Substitutions in a minibinder against a Cystobacter fibril protein

A loop tryptophan, with its broad indole ring, was the most distinctive residue of the site on the target, a fibril protein from Cystobacter. All structures and binding effects here were computed, and none should be taken as an experimental finding.

Target sequence: MPVSFRRFLLSTLLLSACGAPLESTSVSPEESLGIVDTALTVSNIRCTRISVQQISCSASASGGSGPLTPLWQQAYQLSGQWEWRVNMPWSEIAWNHVLYCEAPTASSADAALVQVEFKVRDSTGVESEVKSTSFYCTPESIDLFPDLRK

Starting binder, 73 residues: EEYYKNKSKEDLEELERLFEKFKKLAEKYGGKLKEIRHLAPYYYSFAKYDDNVTKKEFEYALKFLKEKIKELE

In silico complex, binder last:
Amino acid sequence: MPVSFRRFLLSTLLLSACGAPLESTSVSPEESLGIVDTALTVSNIRCTRISVQQISCSASASGGSGPLTPLWQQAYQLSGQWEWRVNMPWSEIAWNHVLYCEAPTASSADAALVQVEFKVRDSTGVESEVKSTSFYCTPESIDLFPDLRK
Amino acid sequence: EEYYKNKSKEDLEELERLFEKFKKLAEKYGGKLKEIRHLAPYYYSFAKYDDNVTKKEFEYALKFLKEKIKELE
Repeated sequence: MPVSFRRFLLSTLLLSACGAPLESTSVSPEESLGIVDTALTVSNIRCTRISVQQISCSASASGGSGPLTPLWQQAYQLSGQWEWRVNMPWSEIAWNHVLYCEAPTASSADAALVQVEFKVRDSTGVESEVKSTSFYCTPESIDLFPDLRK
Repeated sequence: EEYYKNKSKEDLEELERLFEKFKKLAEKYGGKLKEIRHLAPYYYSFAKYDDNVTKKEFEYALKFLKEKIKELE
């Protein structure tokens, strides 16, 4: 709860437009029996290759008000380029997003570097923090941390 | 196993310094260092932005960049 608690506090920013300091979080020892909105939290993204051309990414979330809507954004970076290009802007998909990876060659340094981002929006329009992960879009896995794994 | 969520300012500044130095050196070599250039952006992006990075993986990324800089100098 501690990380989620900090984010809930930021959600009350509108009430502080008068310049008054924000009230401490509503998690007061005096009112532990009341109904309290839970902070909107998201898991890290987990991506798994499911075929030569497909990677499945998933995440989960909790808290907020009402049903949560998952949103995904995707960008890539081509070989020899340092800038990111968004090829899928924030879109409502599902809790699982399958992306297609095309590499110019089977395992070459020409493979695109992909970044995937995830957030949720609750029924009131409040959005979570953004989680992100990145990987090379290659037909085969590249062991990028060989000395860290057995 | 533990994710490196609260990355220190010192670590992030070193990462940025190394990647900028690597980029300047790599531009001198154009396409001859394709594999090195591709892996360096991944290690940088993973270390900086990926929420799944561990401290050991972050340190590996720094080490990778330092070694490739030395090779190019």

That tryptophan, target W82, lay against F19 and K23 of binder helix 1. Helix 2 ran past target Y136, L144 and F145, the following loop met target N44 and the strand from K131 to S134, and helix 3 reached target L148. Each mutant was compared with the parent sequence, meaning the best design up to that point.

1. Consider K34T, in binder helix 2. Relative to the parent sequence, predicted affinity was essentially unchanged. The lysine had only grazed target D110, and threonine found no steady partner, so little seemed to depend on this side chain.

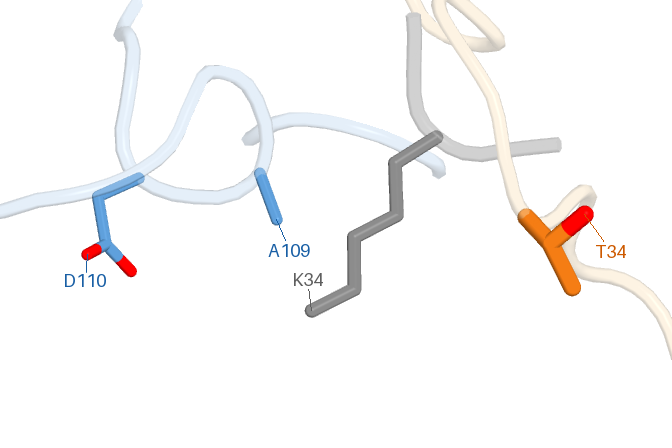
Binder K34T near target A109 and D110, with the old side chain gray, the new one orange and target residues blue. Each close-up shows one of several predicted models, with close polar atoms joined by dashes; the description keeps to bonds found in a majority of the models.

2. S45N, in binder helix 2, strengthened predicted binding and was carried forward. Serine had scarcely reached target W84, L113 and S134, whereas the longer asparagine rested against W84. That contact may have helped, as may the disappearance of a like-charge approach between binder K5 and target K131.

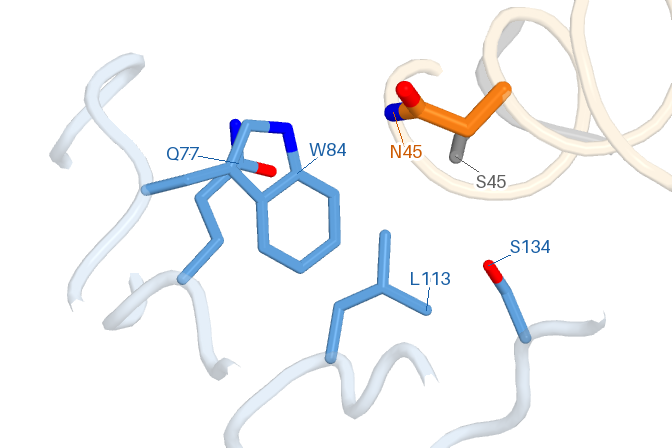
Binder S45N with target Q77, W84, L113 and S134.

3. The L39F mutant was predicted to bind about equally well, and leucine stayed. In helix 2, it had touched target Y136 and hydrogen-bonded to it through the binder backbone. Phenylalanine reached target L144 as well but lost the bond, perhaps an even exchange.

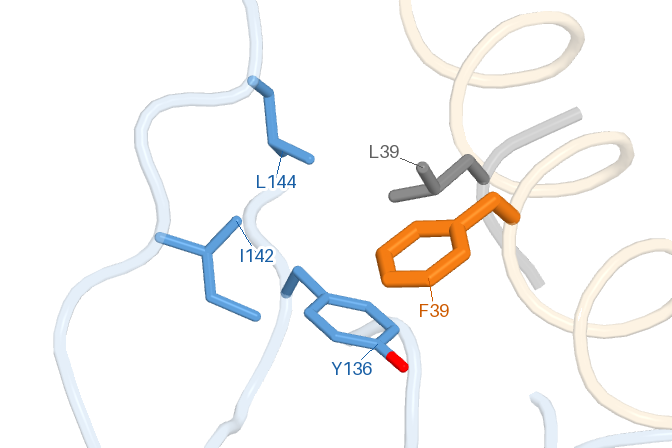
Binder L39F with target Y136, I142 and L144.

4. Consider Y42F, in binder helix 2. Computed affinity was neither clearly raised nor lowered, and tyrosine stayed. Both rings sat among target L113, Y136, L144 and F145, with phenylalanine also meeting F135. In this parent sequence, the hydrophobic patch apparently had little need of the hydroxyl.

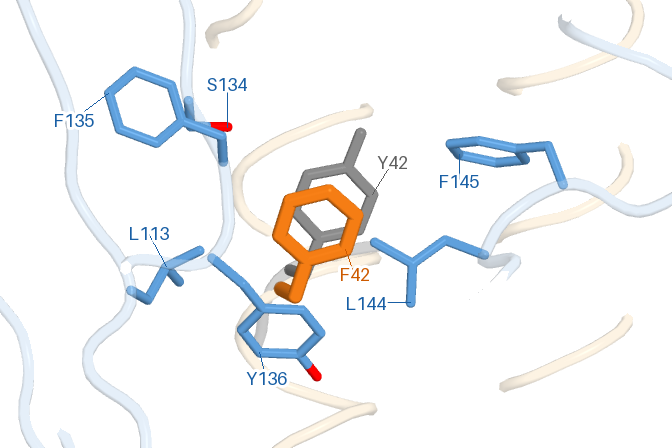
Binder Y42F among target L113, F135, Y136, L144 and F145.

5. P41S, in binder helix 2, strengthened modelled binding and entered the parent sequence. Serine preserved proline's contact with target W82 and added a hydrogen bond to target Q77. A proline side chain cannot form such a bond, which offered a plausible reason for the gain.

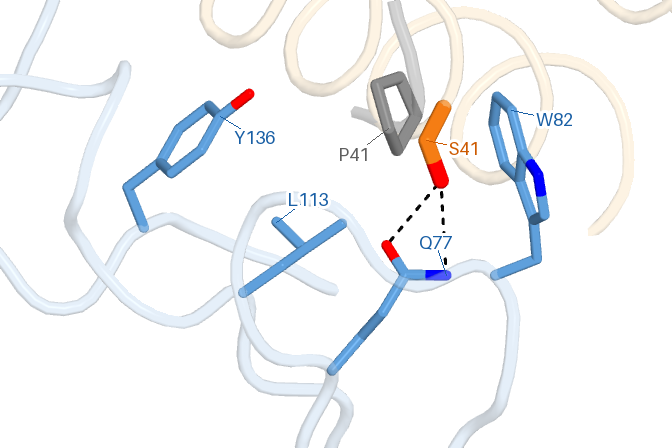
Binder P41S with target Q77, W82, L113 and Y136.

6. The H38N and F46R double mutant was predicted to bind far better, and both helix 2 substitutions were kept. Like histidine, N38 touched target S79 and Y136, but it exchanged hydrogen bonds with A111 and Y136 for bonds to S79 and the G80 backbone. R46 retained phenylalanine's contact with target F145 and added a salt bridge to D143. Binder Y42 also gained a hydrogen bond to the target L144 backbone. Better polar pairing seemed likely, but neither substitution could be credited alone.

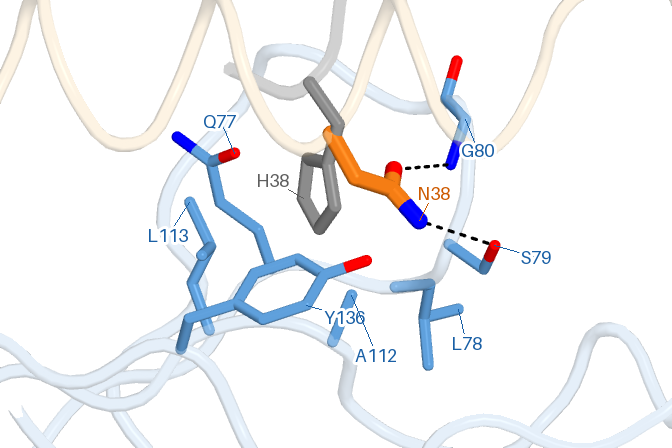
Binder H38N with target S79, G80, A112 and Y136.

7. Consider V53A, in the binder loop before helix 3. Predicted affinity fell sharply, and valine stayed. It had only brushed target F145, so alanine's lack of contact explained little. Binder N52 and E57 also lost their links to target R149, and binder Y60 left target L148, suggesting that valine helped position its neighbors.

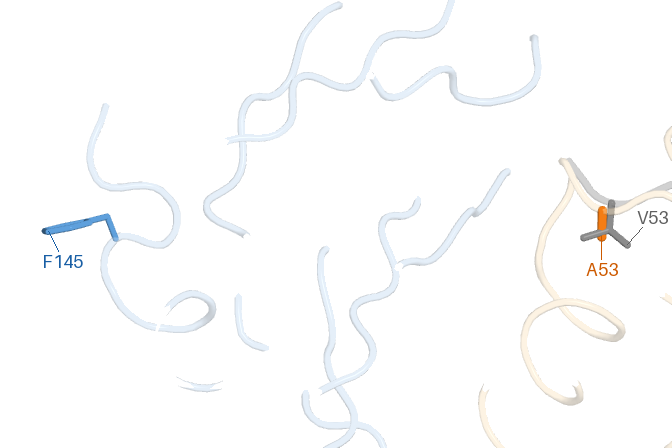
Binder V53A beside target F145.

8. R37L, in binder helix 2, greatly weakened predicted binding and was dropped. Leucine still lay against target W82 but could not replace arginine's hydrogen bond to the target G80 backbone. Binder F22 also lost touch with W82. Hydrophobic contact alone appeared insufficient here.

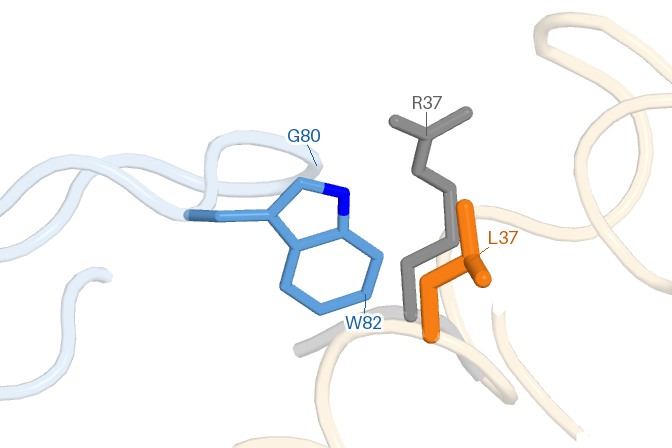
Binder R37L with target G80 and W82.

9. The Y42W and V53F double mutant was expected to bind far worse and was discarded. Binder Y42 had occupied the patch around target L113 and F135, while V53 skimmed target F145. The larger rings may have been hard to accommodate, but the mutant could not be placed reliably on the target, and neither substitution was isolated.

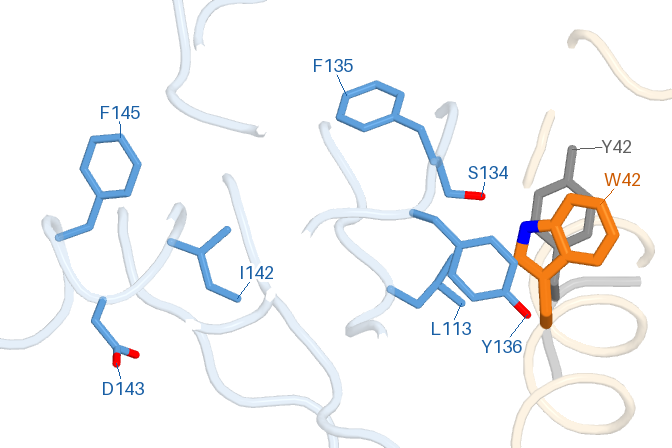
Binder Y42W with target L113, F135, Y136 and F145.

10. Consider N45S, a reversion in binder helix 2. Predicted affinity stayed about level, and asparagine was retained. Serine gave up the hydrogen bond and close contact with target W84. The earlier advantage of asparagine therefore seemed to depend on the surrounding sequence, which had since changed.

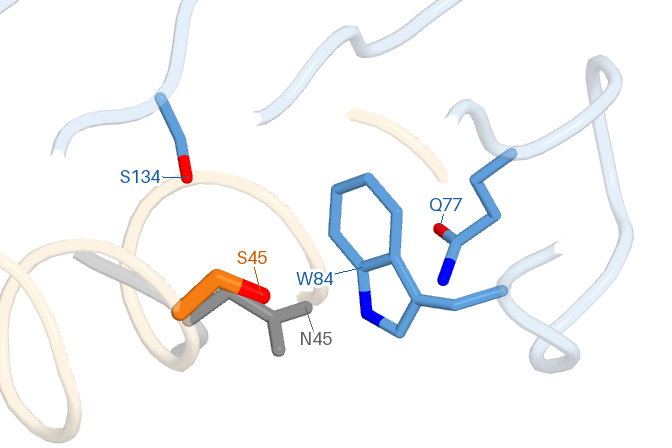
Binder N45S with target Q77, W84 and S134.

11. Y3F together with Y42S in the binder greatly weakened computed binding, and neither was kept. Y3, in the opening loop, had touched target N44, and Y42 had covered the hydrophobic patch. No dependable bound arrangement emerged. Loss of the ring at position 42 was a plausible cause, although Y3F could have contributed.

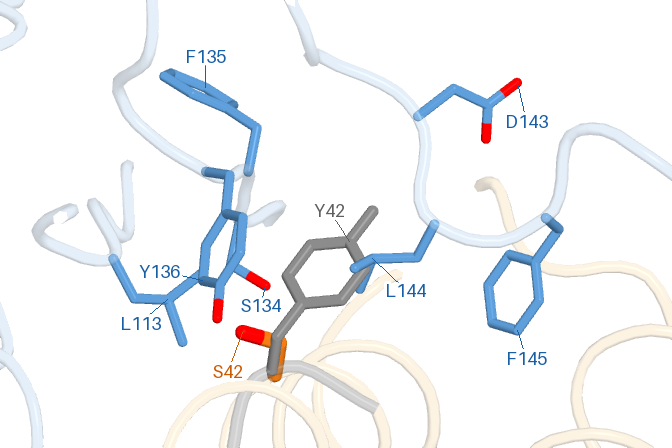
Binder Y42S with target L113, F135, Y136 and L144.

12. The R46N and D51S double mutant was predicted to bind far worse and was set aside. In the binder loop, serine reproduced aspartate's contacts with target N44, K131 and S132. In helix 2, the shorter, neutral asparagine lost the salt bridge to target D143 and most of the contact with F145. This pointed toward position 46 without proving it responsible.

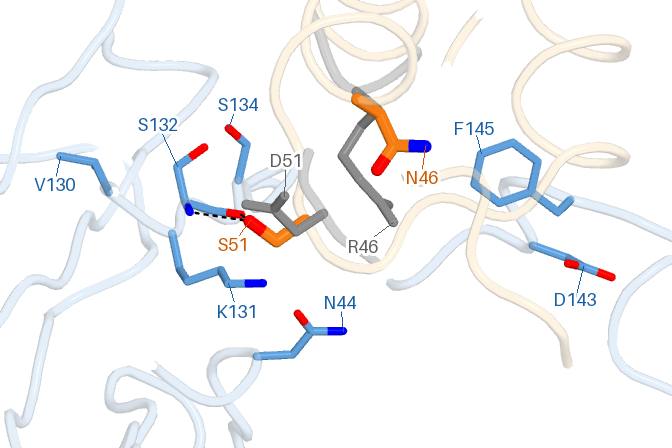
Binder D51S and R46N with target N44, K131, S132, D143 and F145.

13. Consider N38Y, in binder helix 2. Modelled affinity was much lower, and asparagine stayed. Tyrosine reached the target S108 backbone and A109 and remained against Y136, but gave up the hydrogen bonds to S79 and G80. The compact amide probably fitted that target loop better than a bulky ring did.

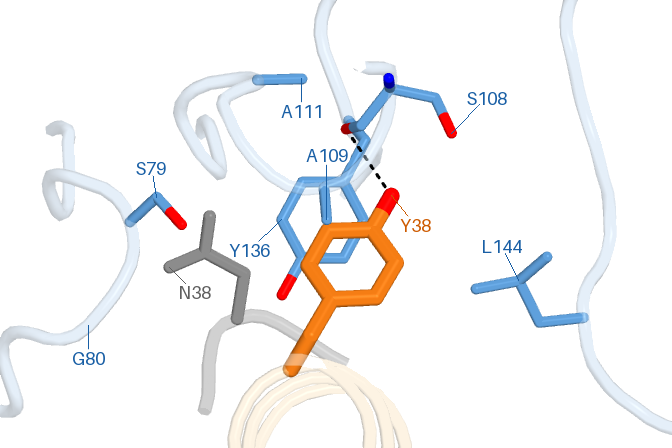
Binder N38Y with target S79, G80, S108, A109 and Y136.

14. N52V, in the binder loop before helix 3, severely weakened predicted binding and was dropped. Asparagine had hydrogen-bonded to target N44 and the I45 backbone, and through its own backbone to target R149. Valine, with no polar side-chain atoms, merely leaned on N44, so the lost network was the likely cost.

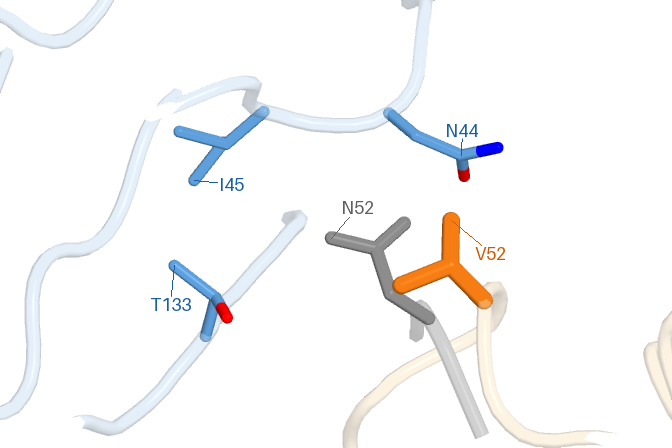
Binder N52V with target N44, I45 and T133.

15. The K56M mutant was expected to bind about as well as the parent sequence, which kept lysine. Either helix 3 side chain lay against target L148, presumably because methionine could stand in for lysine's hydrocarbon stem. Links from binder N52 and E57 to target R149 vanished without evident cost, so their loss alone was unlikely to explain V53A.

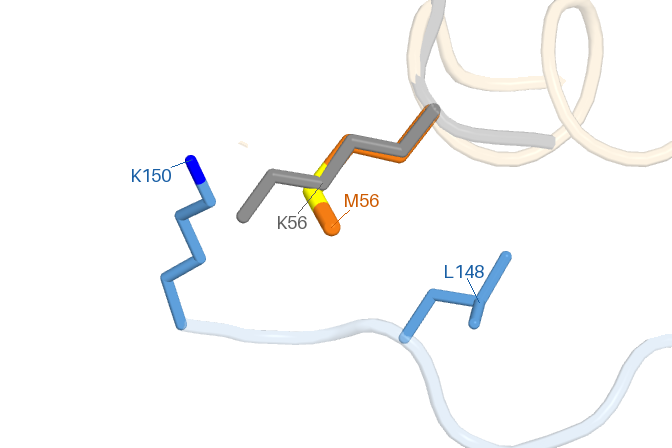
Binder K56M with target L148 and K150.

16. Consider T54Y, in the binder loop before helix 3. Predicted affinity dropped steeply, and threonine stayed. It had made only glancing contact with target R149, and the mutant's placement was uncertain. The loop may have lacked room for a ring, but the contacts did not explain the result.

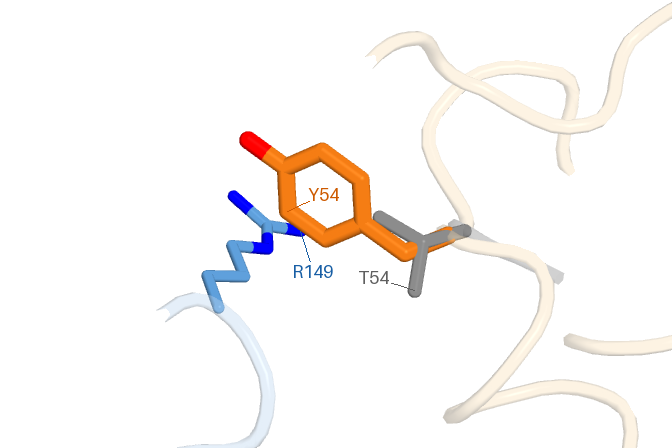
Binder T54Y, laid onto the pose of the parent sequence, beside target R149.

17. N52K, in the same binder loop, greatly weakened computed binding and was not kept. Lysine touched target N44 but made none of asparagine's hydrogen bonds. Binder D50 and D51 also lost bonds to target S134 and N44, respectively. Taken with N52V, this suggested a need for the amide's particular length and bonding geometry.

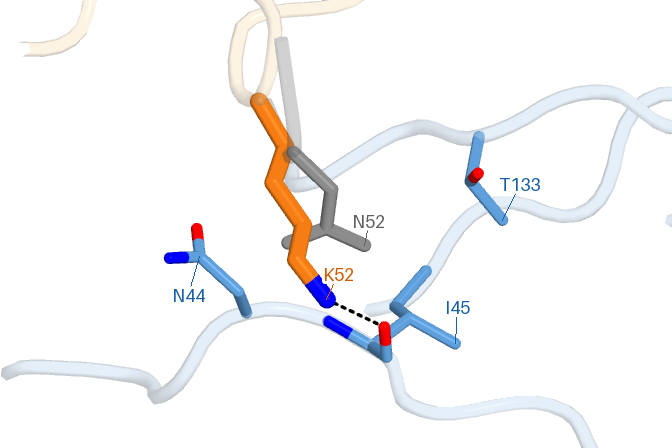
Binder N52K with target N44, I45 and T133.

The best design was mutant 6, which carried H38N, P41S, S45N and F46R. It was predicted to bind far better than the starting binder, with a confidently modelled interface.

Final binder: EEYYKNKSKEDLEELERLFEKFKKLAEKYGGKLKEIRNLASYYYNRAKYDDNVTKKEFEYALKFLKEKIKELE

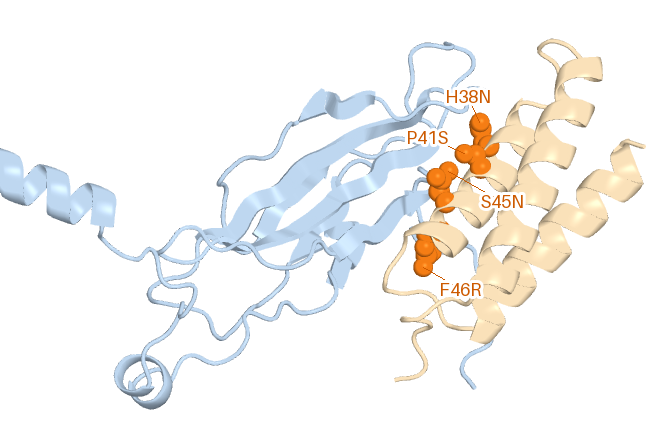
The whole final complex, with the target pale blue, the binder pale orange and the side chains that differ from the start as orange spheres.

Overall, the predictions favored an aromatic ring surrounded by well-matched polar groups. Binder position 42 covered target L113, F135, Y136 and L144, with tyrosine or, in an earlier parent sequence, phenylalanine. Around it, they favored arginine at 37 for the target G80 backbone, a compact amide at 38 for S79 and G80, and a small hydroxyl at 41 for Q77. Arginine at 46 suited target D143 and F145, although that evidence came only from double mutants. In the binder loop, the preferences were asparagine at 52, facing target N44 and I45, and valine at 53. Helices 1 and 3 supplied further contact with target W82 and L148, respectively.

Binder positions 34, 39 and 56 tolerated the substitutions tried, and asparagine at 45 helped only in the starting context. The predictions argued against replacing the hydrogen-bonding side chains at 37, 38 and 52, shrinking 53 or putting a large ring at 54. Less directly, they also disfavored making 42 much larger or smaller.